# Nanobody mutations at the interface with Immunity protein 8

The target was Immunity protein 8 from Clostridiaceae.

Target sequence: MCIRIVSLSIKPKEVLELLMRDVDGDLIHHEYHEIEDDIGFGYVVIEKFYTMPKHEKMIVVNTENLDHITNATIIVTPDYEEWVYHFDLESYDVCMDEIMEILDEYILEEREE

Starting nanobody, numbered sequentially along the chain: QVQLVESGGGLVQAGGSLRLSCAASGSVSNILHWGWYRQAPGKQRELVAAILGTGSTGYADSVKGRFTISRDNAKNTVYLQMNSLKPGDTAVYYCNLDILVPRGAASYWGQGTQVTVSS

This is the structural model for those sequences.
């Protein structure tokens, strides 16, 4: 599992739209909840299939601007069946790098854990 | 499966306070958000307050400064402290929890608790 947290120059709704449009994978679920005009939170769940080795990853991006700063938490996790071959961290980094590349021009800051 | 049980509602005079509780039974991990909605008769359900998996909180303008959302991880419970209550806060309050699950997300709702604010 790989997690990164970034602040962004675009609003949560726009973050979700970019990811749904540009991430190479299957859209499983998405939601957006508005509290006020242009203030809200939401998330997208995307499933990706890989062929070498064959496996599935789930990408979750949870985004909000409840304090008027857009934040996104980007999560890349293995599929449900954890007894499949133990994959190295490099395969998560490749998936995460795709997400980071899509968001790159909008990233203001990345938060340390 | 997760079940949500709200408690703490009731009748209160304007200017008074109530504390709502929403206890989750079952496994609660990988929280996307946990919050409170309310619905008055004949109106659409509206978001009141939410706490995100990151710990960030948000409030509707109508309740800012009067309501506070908080979470107790040890009790698997979220609270809504409601101060300076107004007749316009009268509604059924629903707890909502969304969590990340294998191959998706799951959304859970409580049965609702009535809050009535008399003038």
């Amino acid at each position: 599992m790989c997690i990164r947290i970034v602040s962004l120059s675009i609003k949560p709704k726009e973050v979700l739209e970019l990811l749904m449009r540009d991430v190479d994978g299957d859209l499983i679920h998405h939601e957006y909840h508005e509290i006020e005009d242009d203030i809200g939170f939401g998330y997208v769940v995307i499933e990706k299939f890989y062929t070498m080795p064959k496996h599935e990853k789930m990408i979750v991006v949870n985004t909000e601007n409840l304090d008027h700063i857009t934040n996104a938490t980007i999560i890349v996790t293995p599929d449900y069946e954890e007894w499949v071959y133990h994959f190295d961290l490099e395969s998560y980094d490749v998936c995460m790098d795709e997400i980071m590349e899509i968001l790159d021009e909008y990233i203001l800051e990345e938060r340390e854990e | 499966q997760v079940q949500l049980v709200e408690s703490g509602g009731g009748l209160v005079q304007a200017g008074g306070s109530l504390r709502l509780s929403c206890a989750a039974s079952g496994s609660v991990s990988n929280i996307l958000h946990w919050g409170w909605y309310r619905q008055a008769p004949g109106k659409q359900r509206e978001l009141v307050a939410a706490i995100l998996g990151t710990g960030s909180t948000g409030y509707a303008d109508s309740v800012k400064g009067r309501f506070t959302i908080s979470r107790d991880n040890a009790k698997n419970t979220v609270y809504l402290q409601m101060n300076s209550l107004k007749p316009g806060d009268t509604a059924v309050y629903y707890c909502n929890l969304d969590i990340l699950v294998p191959r998706g997300a799951a959304s859970y709702w409580g049965q609702g608790t009535q809050v009535t604010v008399s003038s």

All structures and binding outcomes here were computational estimates, and none was measured.

## The three CDRs on the target's sheet

The first candidate, L32F+S56R+G104Y, improved predicted binding and became the parent. In CDR2, Ser56 had only grazed target Glu64, whereas Arg56 lay against Leu66 and formed salt bridges with Glu64 and Asp67. That charge pairing was the likeliest benefit, though it was not tested alone. In CDR1, Phe32 kept leucine's packing on target Tyr43 and Asn62 but lost a backbone hydrogen bond. Tyr104 in CDR3 found no steady partner.

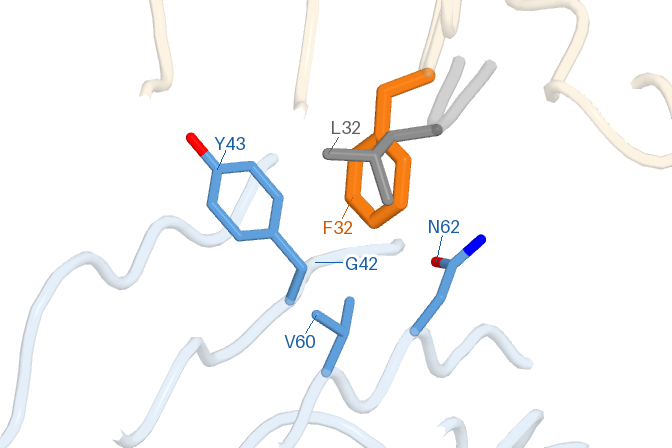
L32F near target Tyr43 and Asn62, with the old side chain gray, the new one orange and target residues blue. Each close-up shows one of several predicted models, with close polar atoms joined by dashes; some don't hold up in repeat predictions, and the text doesn't count them.

F32L+V101I+Y104F scored below the parent. Back as leucine, binder residue 32 touched target Tyr43 but no longer Asn62, and Arg56 came off target Leu66. Ile101 and Phe104 merely brushed target Met58, perhaps too little to make up for the lost packing.

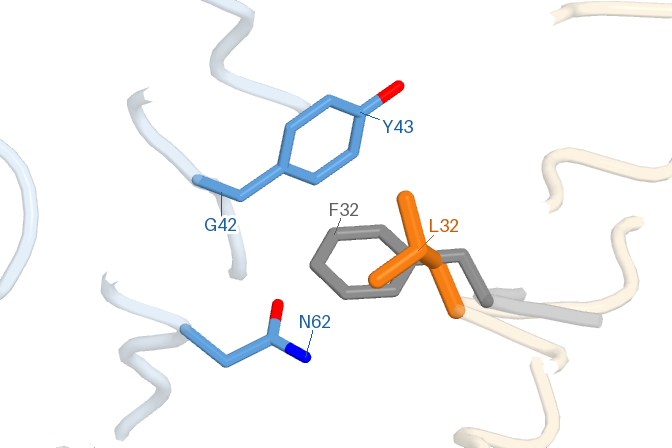
F32L beside target Gly42, Tyr43 and Asn62.

H33N+L52V+Y104F came out ahead in the prediction and was carried forward. Binder Asn33 kept histidine's contact with target Phe41 and traded packing on Tyr43 for a hydrogen bond to Asn62. The smaller Val52 still covered target Phe41, Glu64 and Leu66, while Phe104 had no lasting contact. Binder Asp98 settled against target Glu31 and His33, although Phe32 lost its packing. The smaller side chains may have let the surfaces fit together better.

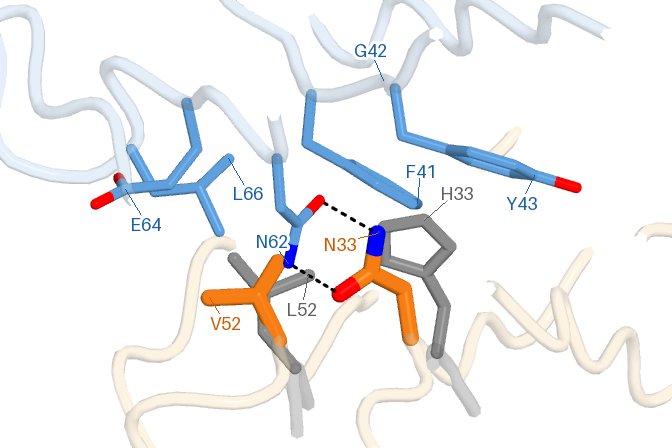
L52V and H33N around target Phe41, Asn62, Glu64 and Leu66.

N33E+L100F was predicted to destabilize the complex severely. Glu33 stayed on target Phe41 but lost the hydrogen bond to Asn62, and it brought negative charge to an already acidic surface. Phe100 met the same target residues as leucine had (Tyr43, Val60 and Asn62), but its CDR3 neighbors Ile99 and Pro102 lost contacts, possibly pushed aside by the ring.

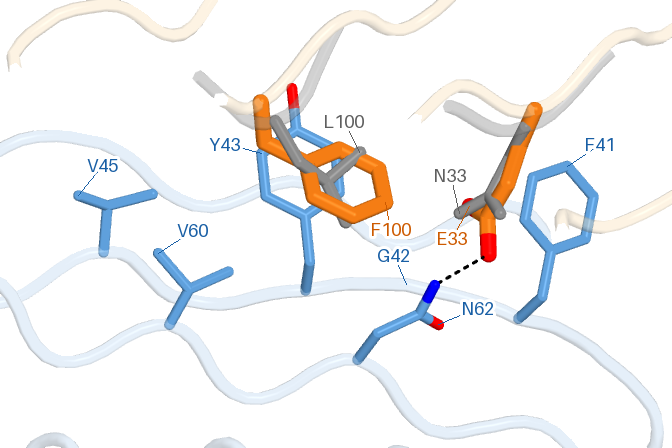
L100F and N33E near target Phe41, Tyr43, Val60 and Asn62.

## The outer edges of the loops

With N30G+V101W, predicted binding improved, making this the new parent. Val101 had scarcely reached target Trp83, while the broad indole of Trp101 rested on Glu81. Binder Ala105 also gained contact with target Val45, though Ile99 lost a backbone hydrogen bond. Residue 30 had no steady contact before or after, so tryptophan was the more obvious explanation, but an effect of glycine on loop shape remained possible.

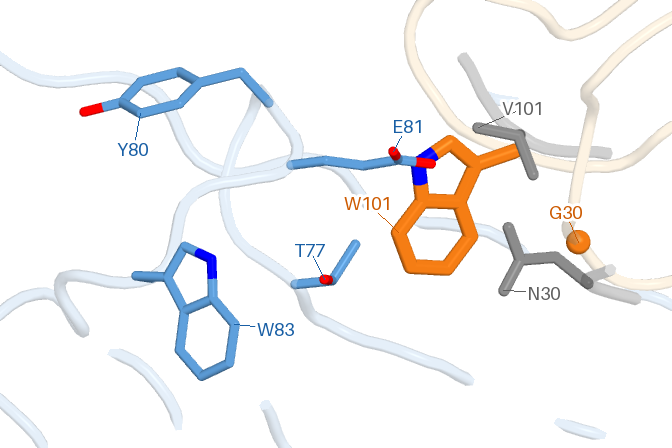
V101W and N30G, with target Thr77, Tyr80, Glu81 and Trp83.

V52S+R103N fell far behind in the prediction. The small, polar Ser52 kept only target Glu64, giving up valine's hydrophobic contacts with Phe41 and Leu66. Neutral Asn103 could not replace arginine's salt bridge to target Asp79. Either loss could have accounted for the drop.

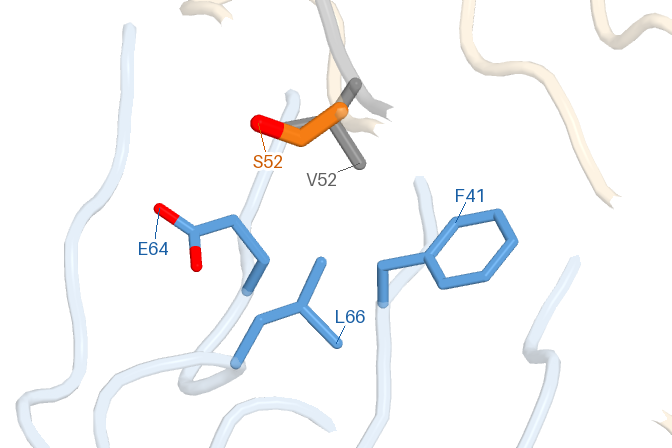
V52S facing target Phe41, Glu64 and Leu66.

T57L+G58L+A106V was expected to reduce affinity sharply. In the parent, Thr57 and Gly58 lightly touched target Leu66, and Ala106 skimmed His29 and Tyr43. The mutant could not be placed on the target with confidence, so there were no new contacts to interpret. Crowding by the larger side chains or a disturbed backbone at the glycine were only guesses.

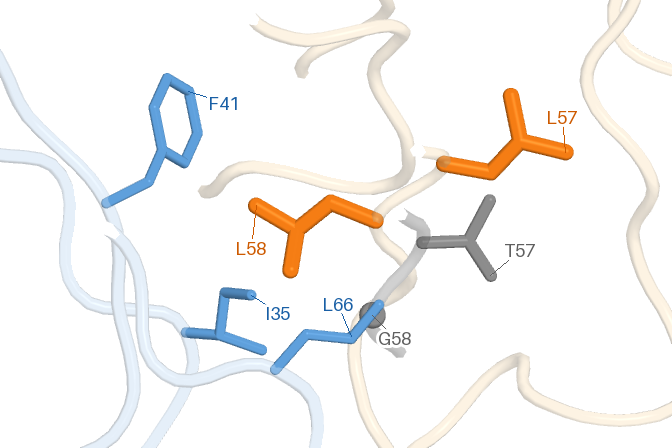
G58L and T57L near target Ile35, Phe41 and Leu66.

## Polar and charged contacts

N33R+R56D scored far below the parent and yielded no reliable binding mode. Aspartate at 56 put a negative charge where arginine had paired with target Glu64 and Asp67, which would be expected to repel them. Arginine at 33 may also have been too long for the site that asparagine occupied between target Phe41 and Asn62.

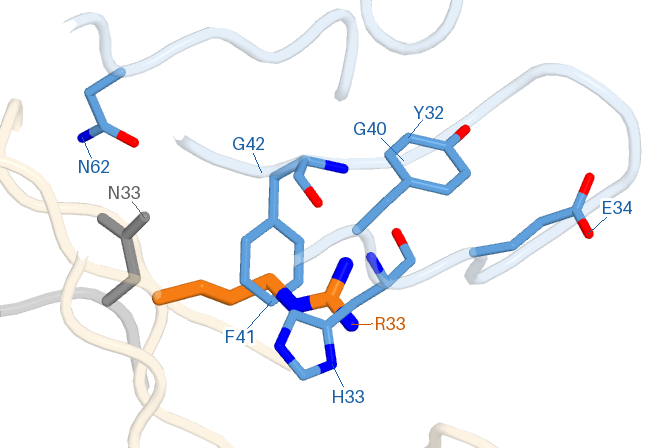
N33R laid onto the parent's pose, near target His33, Phe41 and Asn62.

Predicted binding dropped steeply with W34Y+R103H+S107Y. His103, shorter than arginine and usually uncharged, lost the salt bridge to target Asp79. Tyr107 lay on target His29 instead of serine's partner Glu31, and binder Asp98 lost packing on Glu31 and His33. Tyr34 gave up a faint contact with target Phe41, and replacing this largely inward-facing tryptophan might have disturbed the nanobody itself.

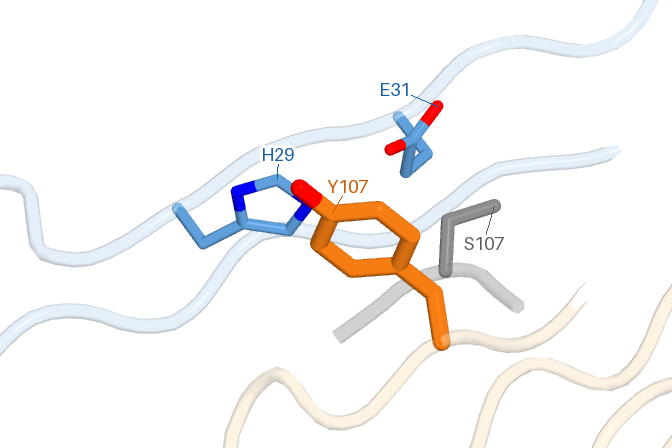
S107Y beside target His29 and Glu31.

N33H+D98N+S107A also came out far behind in the prediction. Binder His33 reproduced asparagine's contacts, and Ala107 stayed on target Glu31. The clearest change was at 98, where asparagine hydrogen-bonded to target Tyr43 but lost aspartate's packing on Glu31 and His33 and its hydrogen bond to His33. Binder Leu100 left target Val60 too. Removing the like-charge pair between Asp98 and Glu31 looked attractive on paper, but the surrounding contacts may have mattered more.

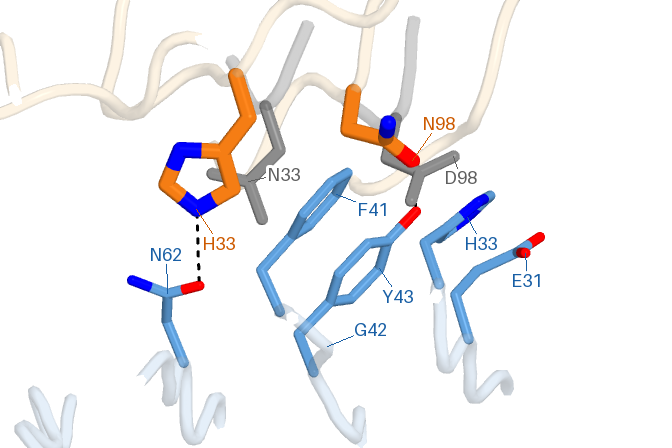
D98N and N33H among target Glu31, His33, Phe41, Tyr43 and Asn62.

R56G+T57R+D98E reduced predicted binding. Gly56 lost both salt bridges, and arginine placed one position along only skimmed target Leu66 and Asp67, suggesting that the charge had to be in the right spot. The longer Glu98 preserved the hydrogen bond to target His33 but no longer packed against it or Glu31. Extra contacts from binder Trp101 did not rescue the candidate.

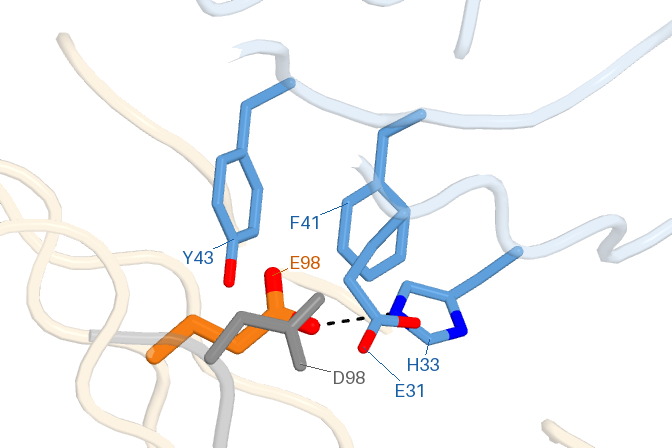
D98E near target Glu31, His33 and Tyr43.

## CDR3 and the patch around target Tyr43

L100Y+S107A was predicted to destabilize the complex. Tyr100 kept leucine's contacts with target Tyr43 and Val60 but lost Asn62, while Ala107 still touched Glu31. As with phenylalanine at 100 earlier, binder Pro102 lifted off target Met58, hinting that a ring fitted this part of the loop less well than leucine.

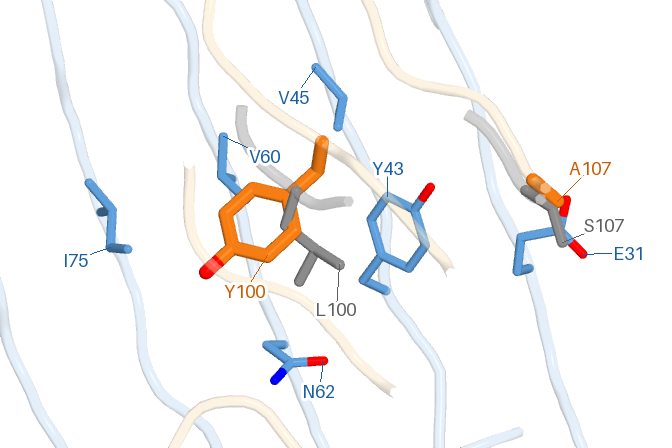
L100Y and S107A with target Glu31, Tyr43, Val60 and Asn62.

L100Y+W101I likewise scored below the parent. This time Tyr100 lay over target Val45, Met58 and Val60, away from Tyr43 and Asn62, and binder Pro102 again lost Met58. Ile101 made no steady contact, probably lacking tryptophan's reach toward target Glu81.

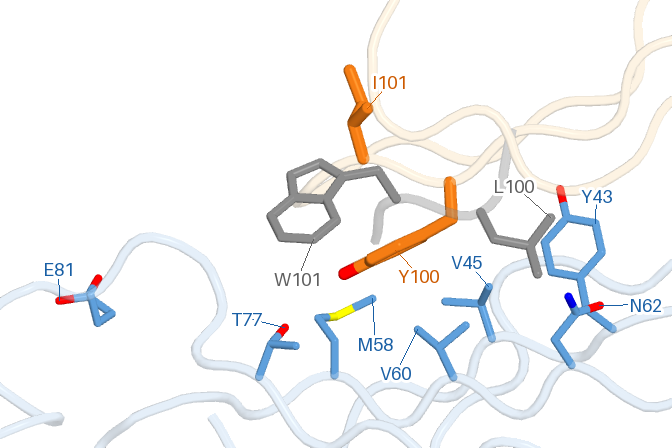
L100Y and W101I near target Tyr43, Val45, Met58, Val60 and Glu81.

For D98Y+R103G+S107G, the expected loss of affinity was large. Tyr98 looked comfortable, retaining aspartate's packing partners and hydrogen-bonding to target Glu31 and His33. However, Gly103 gave up the salt bridge to target Asp79, Gly107 left Glu31, and binder Pro102 and Ala105 lost packing. Two glycines may have loosened CDR3, so tyrosine's own effect could not be judged.

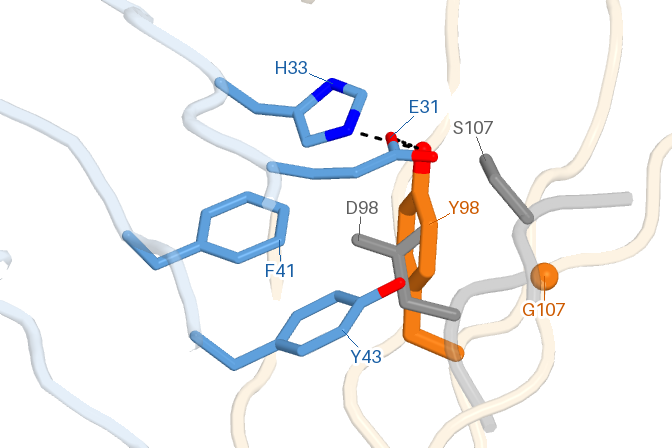
D98Y and S107G around target Glu31, His33 and Tyr43.

## CDR2 and the flanks of CDR3

W34N+R56Y+L100F greatly reduced predicted binding. Tyr56 still lay against target Glu64 and Asp67, but it could form no salt bridges and lost Leu66. Phe100 kept leucine's partners, and Asn34 grazed target Phe41 as tryptophan had. The missing charge was the visible difference, though a cavity left inside the nanobody at 34 may have contributed.

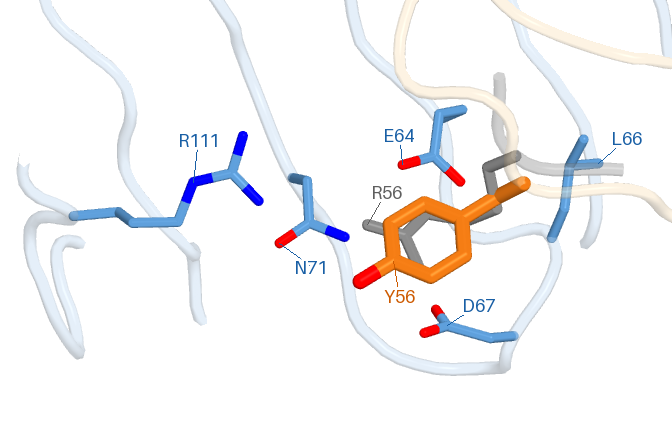
R56Y facing target Glu64, Leu66 and Asp67.

T54R+W101D+S107Y came out behind in the prediction. Thr54 had hardly touched the target, whereas Arg54 reached Ile5 and hydrogen-bonded to the backbone of Glu113. Tyr107 covered target His29 as well as Glu31. These gains were apparently outweighed: Asp101 lost tryptophan's contact with target Glu81, a residue it would tend to repel, and binder Asp98 lost packing on target His33.

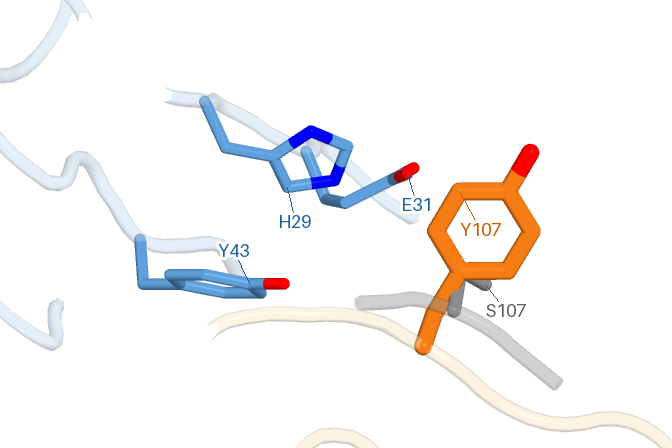
S107Y with target His29, Glu31 and Tyr43.

Predicted binding was also reduced by N33H+W101V+F104G. Binder His33 stayed on target Phe41 but this time made no hydrogen bond to Asn62, and Val101 did not reach Glu81. Gly104 made only glancing contacts where phenylalanine had made no steady ones. Binder Phe32 gained packing, but Asp98 lost its hydrogen bond to target His33, leaving several plausible causes.

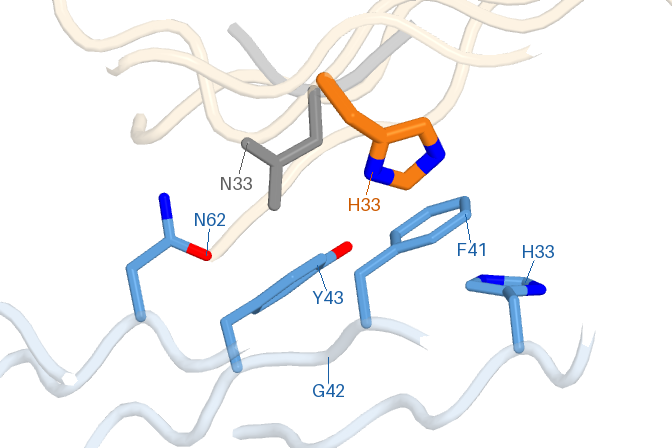
N33H near target Phe41, Tyr43 and Asn62.

V52W+A105Y+S107H scored far below the parent, and the nanobody shifted on the target. Trp52 touched target Asn62 and Glu64 but left valine's partners Phe41 and Leu66. Tyr105 exchanged target Val45 for His29, and His107 hydrogen-bonded to Glu31. Binder Asn33 lost Phe41, and framework residues Tyr37 and Leu47 lost target His33. The added bulk probably could not fit in the original orientation.

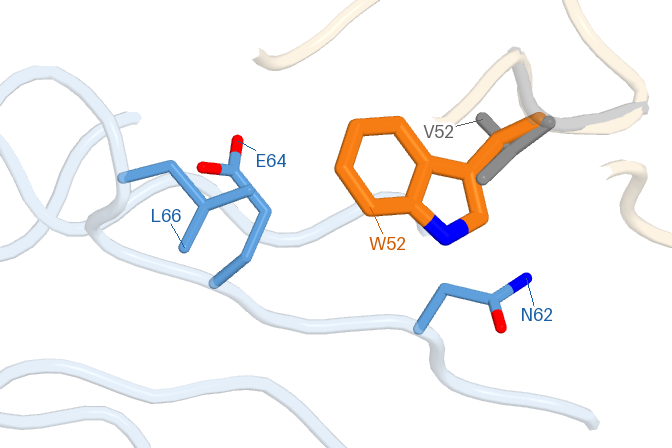
V52W with target Asn62, Glu64 and Leu66, the parent laid onto the new pose.

## The interface as a whole

The best design was the parent established by N30G+V101W. It carried N30G+L32F+H33N+L52V+S56R+V101W+G104F relative to the start, had a confidently modelled interface and was predicted to bind far better.

Its sequence: QVQLVESGGGLVQAGGSLRLSCAASGSVSGIFNWGWYRQAPGKQRELVAAIVGTGRTGYADSVKGRFTISRDNAKNTVYLQMNSLKPGDTAVYYCNLDILWPRFAASYWGQGTQVTVSS

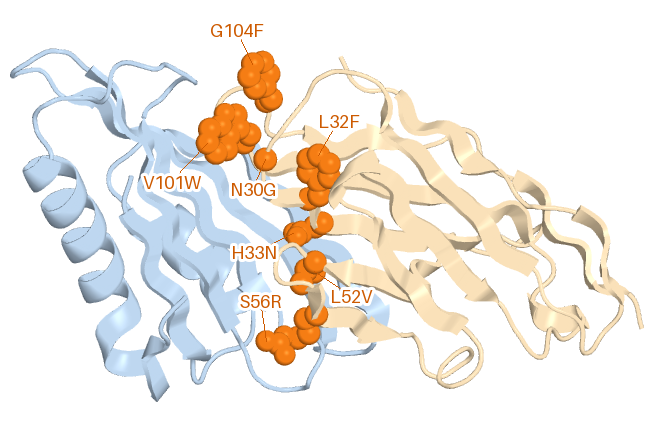
The final complex, with the target pale blue, the binder pale orange and side chains that differ from the start as orange spheres.

Because mutations always came in groups, the preferences at single positions remained inferences. The predictions favored compact side chains over the middle of the target's sheet. Binder Leu47, Ala50 and Val52 covered target Phe41, with Asn33 alongside hydrogen-bonding to Asn62. Binder Leu100, Pro102 and Ala105 covered the patch formed by target Tyr43, Val45, Met58 and Val60. Target His33 was held by hydrogen bonds from binder Tyr37 and Asp98, and no candidate that replaced this aspartate came out ahead, despite its closeness to target Glu31.

At the acidic edges, the predictions favored long side chains: binder Arg56 for target Glu64 and Asp67, Arg103 for Asp79, and Trp101 against Glu81. They argued against removing either arginine, shrinking Trp101 or replacing Trp34. Candidates also fared poorly with a charge at binder position 33, a ring at 100, a tiny polar or very bulky residue at 52, or added bulk around 57–58 and 105–107. Overall, the modelled target preferred a close, modestly sized hydrophobic center flanked by well-placed positive charges.